# Reshaping a minibinder for a bacterial N-acetyltransferase

The target, a bacterial N-acetyltransferase: MMIDFAFAPASAADFDALLALRLRALRVSLEALGRYDPVRARQRFADHFQPEYCRHIVVNGQRVGCVSLKPVEDGLLIDQFYLQPAWHGRGLGSQVLLALLAEADEQGLPVQVEVLKGSRANGFYQRQGFVLQADGQYDNYYQRPACVAA

The starting binder, 74 residues long: SDEDEAIIERLLAELREILAGIRELHRRGDFGPAMERLLDAFRRTFARYIDQVNGGEPDPFSSGDMMDVIDMFL

Folding the sequences together gives this model.
């Protein structure tokens, strides 16, 4: 089932909204793990906050997630991809990733991702043409070569 | 389903237990092999948890996200 979504640019003014989204969308209920430190959570998010590369994911006029598409030396890096829990497991994540890959193809740029070892995401990226570049302690580092228009 | 929720709850309980061990080692300043073993155990269980909550849909996720989760409880 195709979900009708759109991107909208994020900005520095979105800091609190994006922090709240991240805390809800860390793929685990923080309250279920115990009492976490909200000051540390805010600081960790602030340390990596680059709103110029971040975009909202919008469904039916509502912001349901975000993703960063950052320029790097020879291409693009996808990171900081979060969806509200109600949107998990519904195919939206895959649709968003495929849309970002289409953007990279229009620019003739390769795409990089960092993926936790042992997760099913590794298989997903391999099926999309990503190739293992490095084997880190906890992550696999992948690159998808540029799709050159003939 | 009730089976999916039971699996998620078991994985959460495992994550809480591992996290408690990580916090204790961190409190003691013990960043040696025992910490490395707990961090790897956390990674393995967290990957299974994420796969389970995503309903089988793969989701991009890195150790940076994992470490952010752990750090919030230190």
């Amino acid at each position: 089932m195709m979900i009708d979504f759109a991107f909208a640019p994020a900005s520095a003014a979105d800091f609190d909204a994006l922090l709240a989204l991240r805390l809800r969308a860390l793929r685990v209920s923080l309250e279920a793990l115990g009492r976490y430190d909200p000051v540390r959570a805010r600081q960790r998010f602030a340390d990596h906050f680059q709103p110029e590369y971040c975009r909202h994911i919008v469904v039916n006029g509502q912001r349901v997630g975000c993703v960063s598409l950052k320029p790097v030396e020879d291409g693009l890096l996808i990171d900081q991809f979060y969806l509200q829990p109600a949107w998990h497991g519904r195919g939206l994540g895959s649709q968003v990733l495929l849309a970002l890959l289409a953007e990279a193809d229009e620019q003739g740029l390769p795409v990089q991702v960092e993926v936790l070892k042992g997760s099913r995401a590794n298989g997903f990226y391999q099926r999309q043409g990503f190739v293992l570049q490095a084997d880190g302690q906890y992550d696999n580092y992948y690159q998808r070569p540029a799709c050159v228009a003939a | 389903s009730d089976e999916d929720e039971a699996i998620i709850e078991r994985l959460l309980a495992e994550l809480r237990e591992i996290l408690a061990g990580i916090r204790e080692l961190h409190r003691r300043g013990d960043f040696g092999p025992a910490m490395e073993r707990l961090l790897d155990a956390f990674r393995r269980t967290f990957a299974r948890y994420i796969d389970q909550v995503n309903g089988g849909e793969p989701d991009p996720f890195s150790s940076g996200d994992m470490m952010d989760v752990i750090d919030m409880f230190l």

The site on the target includes a largely hydrophobic stretch from L23 to Y36, the basic residues R22, R40 and R44, and a surface around L116 and Y138. The binder meets it with three helices and the loop joining the second to the third.

All structures and outcomes here are inferred from computer predictions, and none is measured. Each round makes one or two replacements in the running best, initially the starting binder, and is compared with it.

## Round 1

What happens with M to F at position 67 and D to W at position 71?

Result: The pair comes out ahead in the prediction and becomes the running best. In the third helix, M67 only grazes target R44, whereas F67 packs against target Y138. W71 gives up salt bridges to target R40 and R44 but lies against R40, keeping a backbone hydrogen bond. Aromatic packing may outweigh the lost charge pairs, though neither replacement can be credited alone.

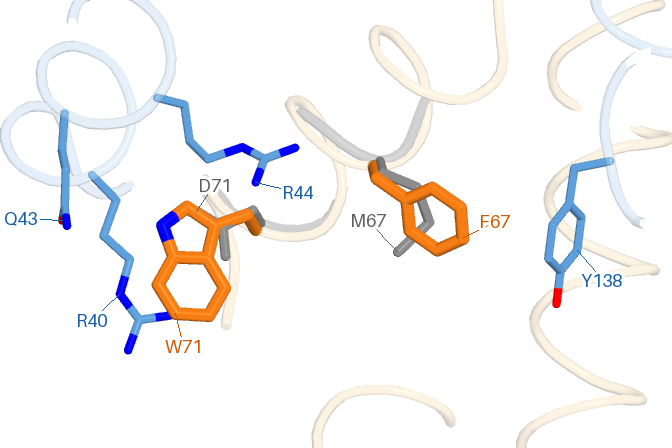
M to F at 67 and D to W at 71, old side chains gray and new orange, with target R40, R44 and Y138 in blue. Dashes in these pictures mark polar contacts in a single prediction; the discussion ignores those that don't recur across predictions.

## Round 2

How does G to E at position 64 fare?

Result: It is predicted to stabilize the complex and is carried forward. The glycine, in the third helix, scarcely reaches target R44. Glutamate packs against target H48 and hydrogen-bonds to it, and may also steady the helix.

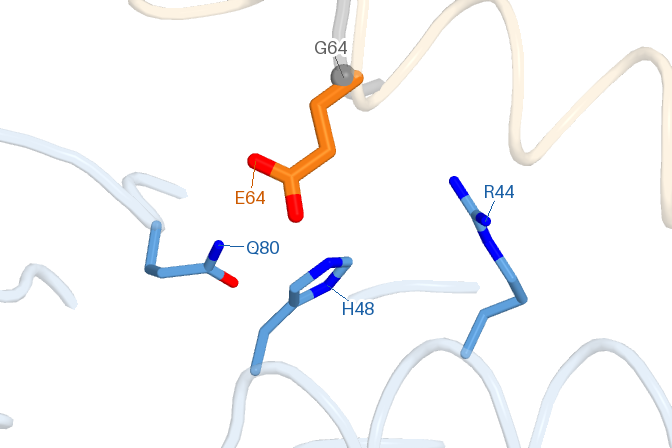
G to E at 64, with target R44, H48 and Q80.

## Round 3

What about D to Y at position 65?

Result: The prediction is level, so D65 stays. This third-helix aspartate forms a salt bridge with target R22 and a hydrogen bond with Y82. Tyrosine instead packs against both and against target L26, apparently an even trade.

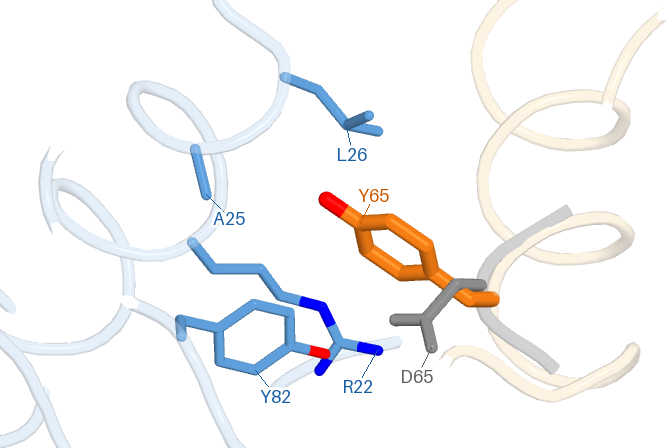
D to Y at 65, with target R22, L26 and Y82.

## Round 4

What does E to K at position 64 do?

Result: The charge reversal is predicted to be tolerated, but is not kept. Lysine exchanges the hydrogen bond to target H48 for salt bridges with target D79 and E114. Either charge seems able to find a partner here.

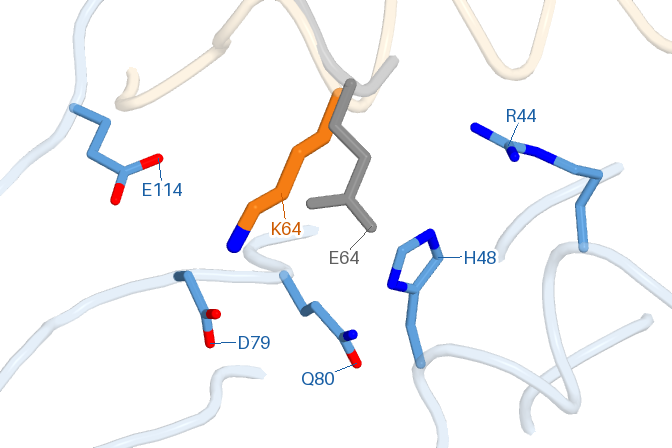
E to K at 64, with target H48, D79 and E114.

## Round 5

How do F to A at position 46 and F to Y at position 61 fare?

Result: They come out far behind in the prediction and are dropped. In the second helix, alanine loses the packing of F46 against target L116. In the loop, tyrosine keeps the backbone hydrogen bond to L116 but shifts from target L26 and Y82 to R27. Lost hydrophobic bulk, a poorly accommodated hydroxyl, or both could be responsible.

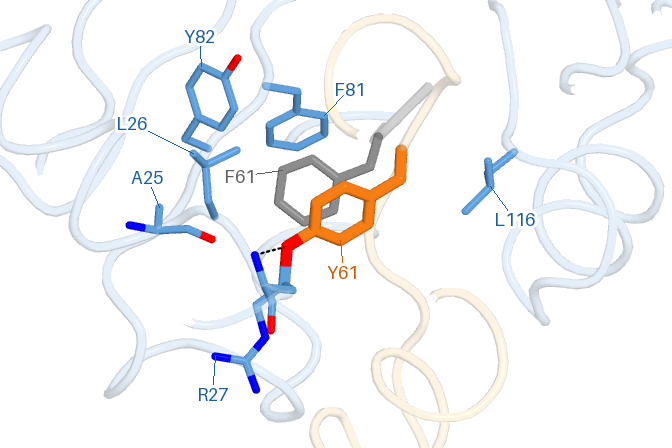
F to Y at 61, with target L26, R27, Y82 and L116.

## Round 6

What follows from L to I at position 15 and M to I at position 66?

Result: The pair is predicted to be severely damaging and is discarded. I15, in the first helix, packs more closely on target L33. In the third helix, position 66 moves from target Y138 to L116, while binder E36 loses hydrogen bonds to target Q137 and Y138. Isoleucine branches near the backbone and may fit either helix poorly.

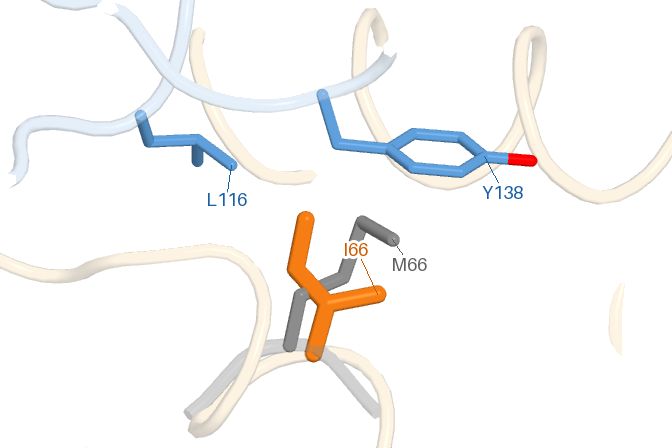
M to I at 66, with target L116 and Y138.

## Round 7

What is the effect of D to Y at position 40?

Result: It is predicted to destabilize the complex, so D40 stays. Both side chains merely brush target Y138 from the second helix. The ring adds little, and binder V69 and F73 lose their packing on target V28, a shift the local contacts do not explain.

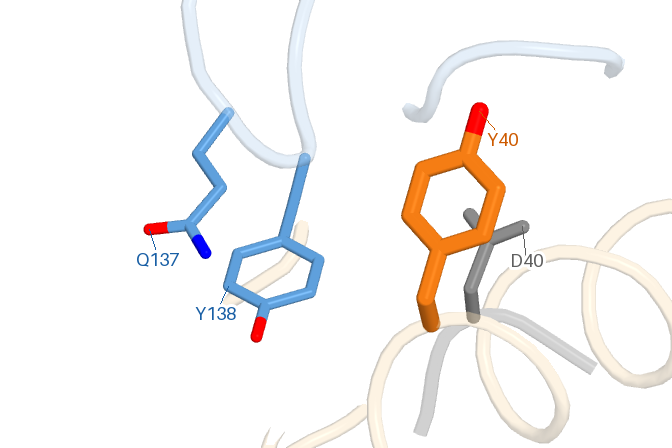
D to Y at 40, with target Q137 and Y138.

## Round 8

What about D to I at position 59?

Result: This replacement is predicted to be advantageous and joins the running best. The loop aspartate hardly meets target A121 and Y125, whereas isoleucine packs against target L83. Binder P60 also gains contact with target V113. A nonpolar side chain probably suits these surroundings better than an unpaired charge.

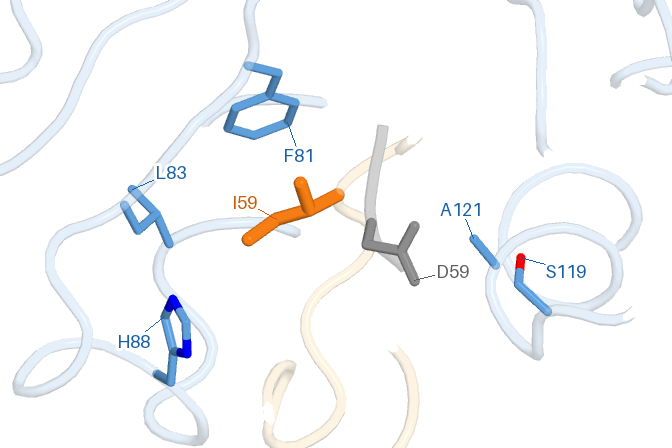
D to I at 59, with target F81, L83 and A121.

## Round 9

What happens with P to I at position 58 and D to S at position 65?

Result: The pair falls behind in the prediction and is dropped. In the loop, isoleucine retains target F124 but loses proline's contacts with target G93, S94 and Y125. Serine keeps the hydrogen bond to target Y82 without the R22 salt bridge. Round 3 loses that bridge harmlessly, so a looser loop or the lack of compensating packing may be the cause.

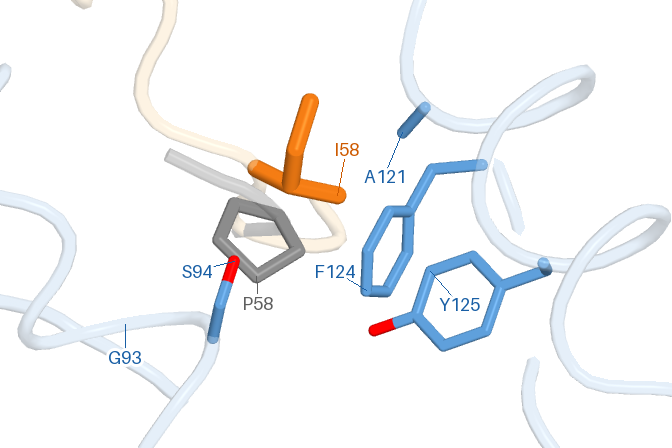
P to I at 58, with target G93, S94, F124 and Y125.

## Round 10

How does W to D at position 71 fare?

Result: The reversal makes no clear difference in the prediction, and W71 stays. Aspartate replaces packing on target R40 with a salt bridge, keeping the backbone hydrogen bond. Arginine can partner either a ring or an acid, which may explain the tie.

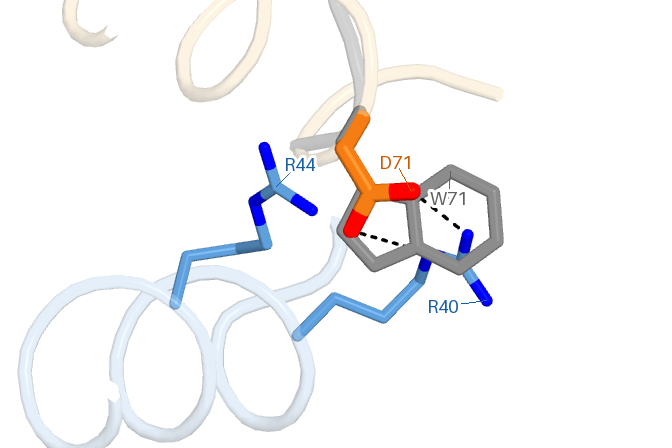
W to D at 71, with target R40 and R44.

## Round 11

What does L to S at position 74 do?

Result: It is predicted to be neutral and is not adopted. The terminal leucine only skims target R40, while serine hydrogen-bonds to it through backbone and side chain. Such bonds may be worth little at a mobile chain end.

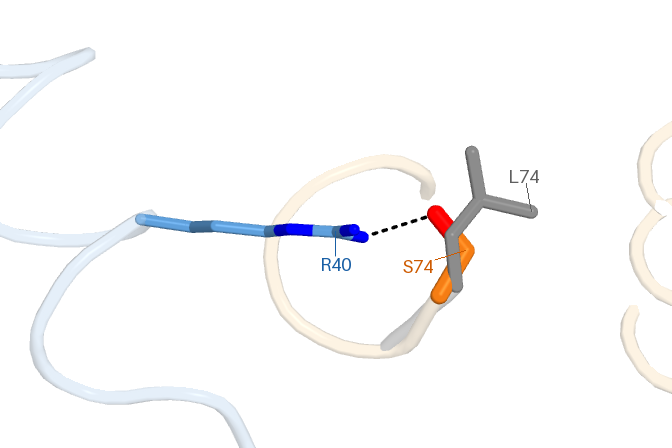
L to S at 74, with target R40.

## Round 12

What follows from Y to N at position 49 and F to D at position 67?

Result: Together they are predicted to destabilize the complex greatly, and neither is kept. Y49, in the second helix, hydrogen-bonds to the backbone of target L26 and R27, and F67 rests on target Y138. Neither shorter residue holds a lasting contact, and binder L39 and R43 also lose contacts. Either replacement could be unseating the binder.

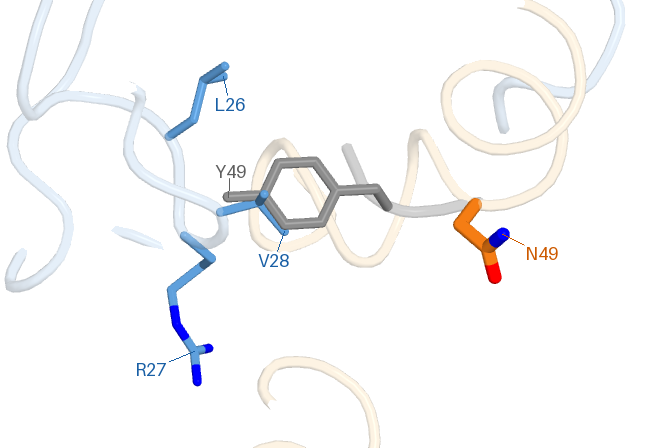
Y to N at 49, with target L26, R27 and V28.

## Round 13

What is the effect of I to M at position 8?

Result: The prediction is essentially unchanged, so I8 remains. Isoleucine just reaches target R27 from the first helix, and methionine finds no consistent partner, suggesting a peripheral position.

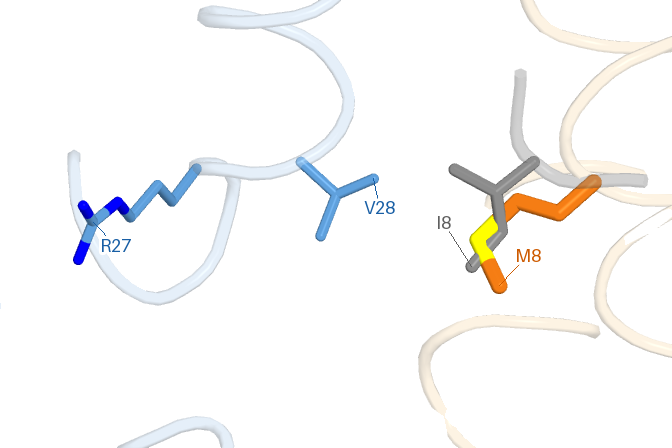
I to M at 8, with target R27 and V28.

## Round 14

How do I to F at position 59 and F to L at position 73 fare?

Result: They are predicted to be tolerated, leaving the running best unchanged. F59 adds target F81, Y82 and H88 to the L83 contact. In the third helix, L73 keeps only target L33 and Y36 from phenylalanine's broad footprint. A gain may offset a loss, or both may matter little.

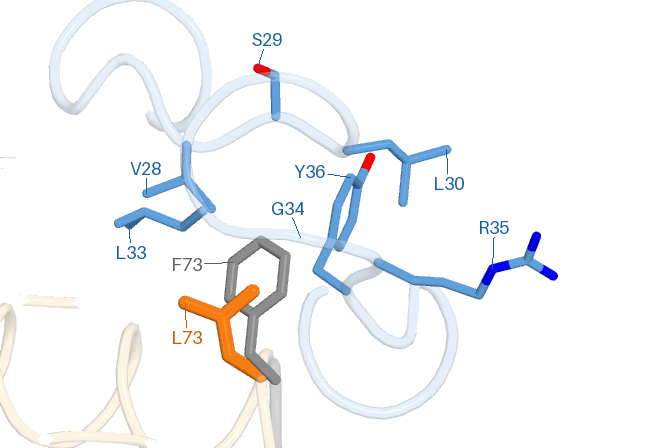
F to L at 73, with target V28, L30, L33 and Y36.

## Round 15

What about D to S at position 51?

Result: It comes out even in the prediction, and D51 stays. Both residues pack on target R120 from the second helix and hydrogen-bond to its backbone, so the negative charge appears dispensable.

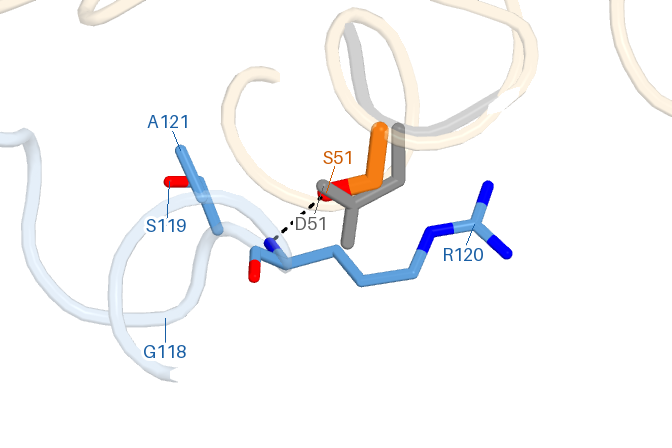
D to S at 51, with target S119 and R120.

## Round 16

What does F to I at position 67 do?

Result: Isoleucine is predicted to be tolerated but is not carried forward. Packing on target Y138 disappears, while binder E64 switches from target H48 to a salt bridge with R44. Either the ring is inessential or the new bridge compensates.

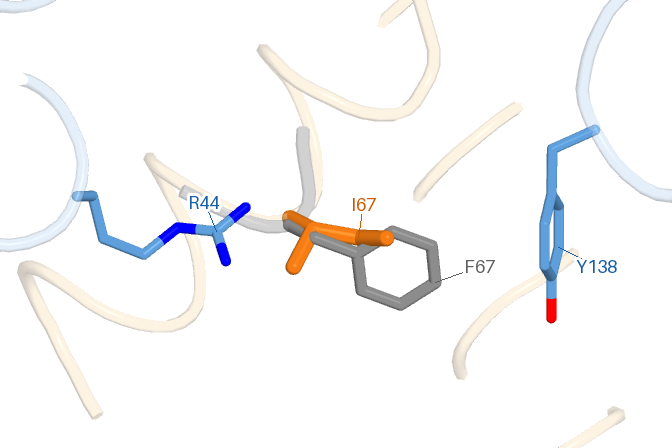
F to I at 67, with target R44 and Y138.

## Round 17

What happens with S to Y at position 62 and L to Q at position 74?

Result: The prediction is a tie, and neither is kept. In the loop, tyrosine extends serine's contact with target E114 to V115 and D139. Glutamine packs more closely on target R40 and adds a backbone hydrogen bond with target R35. The contacts do not explain why no gain follows.

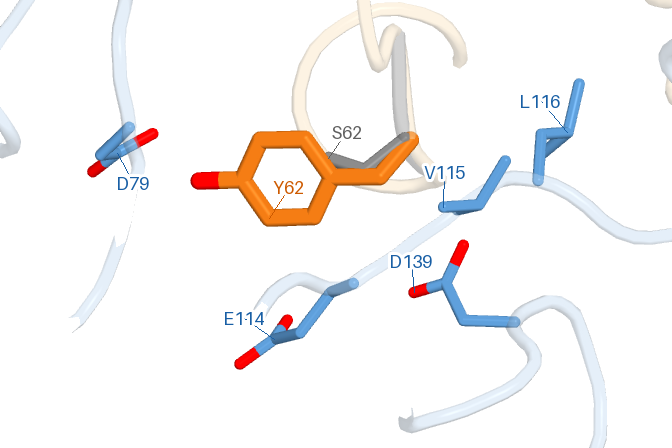
S to Y at 62, with target E114, V115 and D139.

## Round 18

How does N to L at position 54 fare?

Result: It comes out neither ahead nor behind in the prediction, so N54 stays. This second-helix asparagine grazes target H88 and G89, and leucine engages both. Binder Y49 meanwhile trades its bonds to target L26 and R27 for one to S29, perhaps cancelling any benefit.

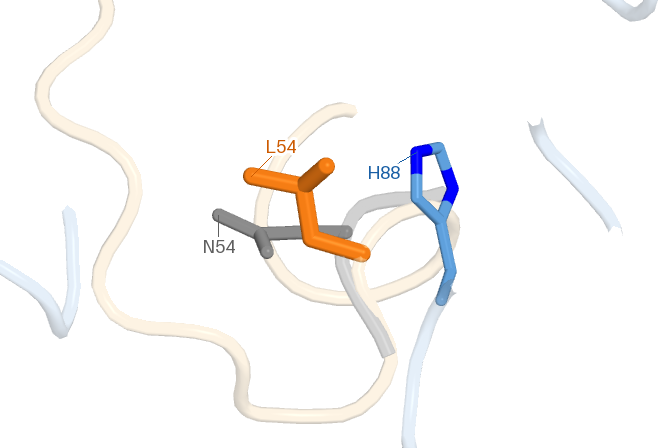
N to L at 54, with target H88.

## The overall best design

The best design comes from round 8: SDEDEAIIERLLAELREILAGIRELHRRGDFGPAMERLLDAFRRTFARYIDQVNGGEPIPFSSEDMFDVIWMFL

It carries D to I at position 59, G to E at 64, M to F at 67 and D to W at 71. It comes out far ahead of the start in the prediction, with a confidently modelled interface.

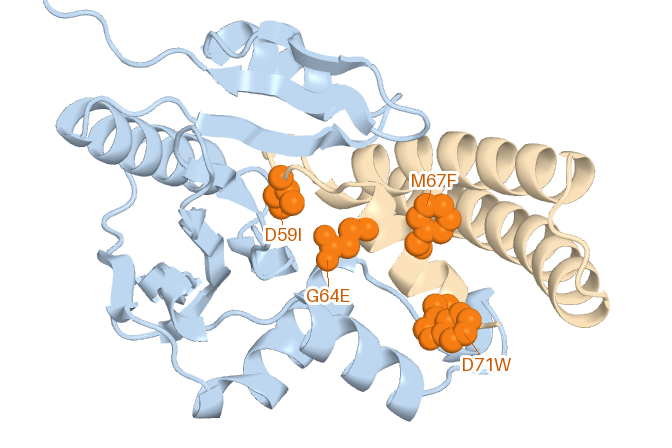
The final complex, target pale blue and binder pale orange, with side chains that differ from the start as orange spheres.

## What does this target want from a binder?

The predictions favor a closely packed loop and third helix. The clearest gains come from a hydrophobic residue at binder position 59, against target L83, and a long charged side chain at 64, where glutamate and lysine do equally well. Facing the target's arginines, positions 65 and 71 accept either aspartate or the aromatic residue tried. In the model, binder F61 also pairs backbones with target L116, while M72 and F73 cover the hydrophobic stretch.

The predictions favor keeping binder F46 and F61, L15 and M66, and P58 and D65, as well as Y49 with a nonpolar residue at 67. These warnings come from paired replacements, so individual blame is uncertain. They disfavor tyrosine at 40, and show no reward for the extra contacts tried at 54, 62 and 74.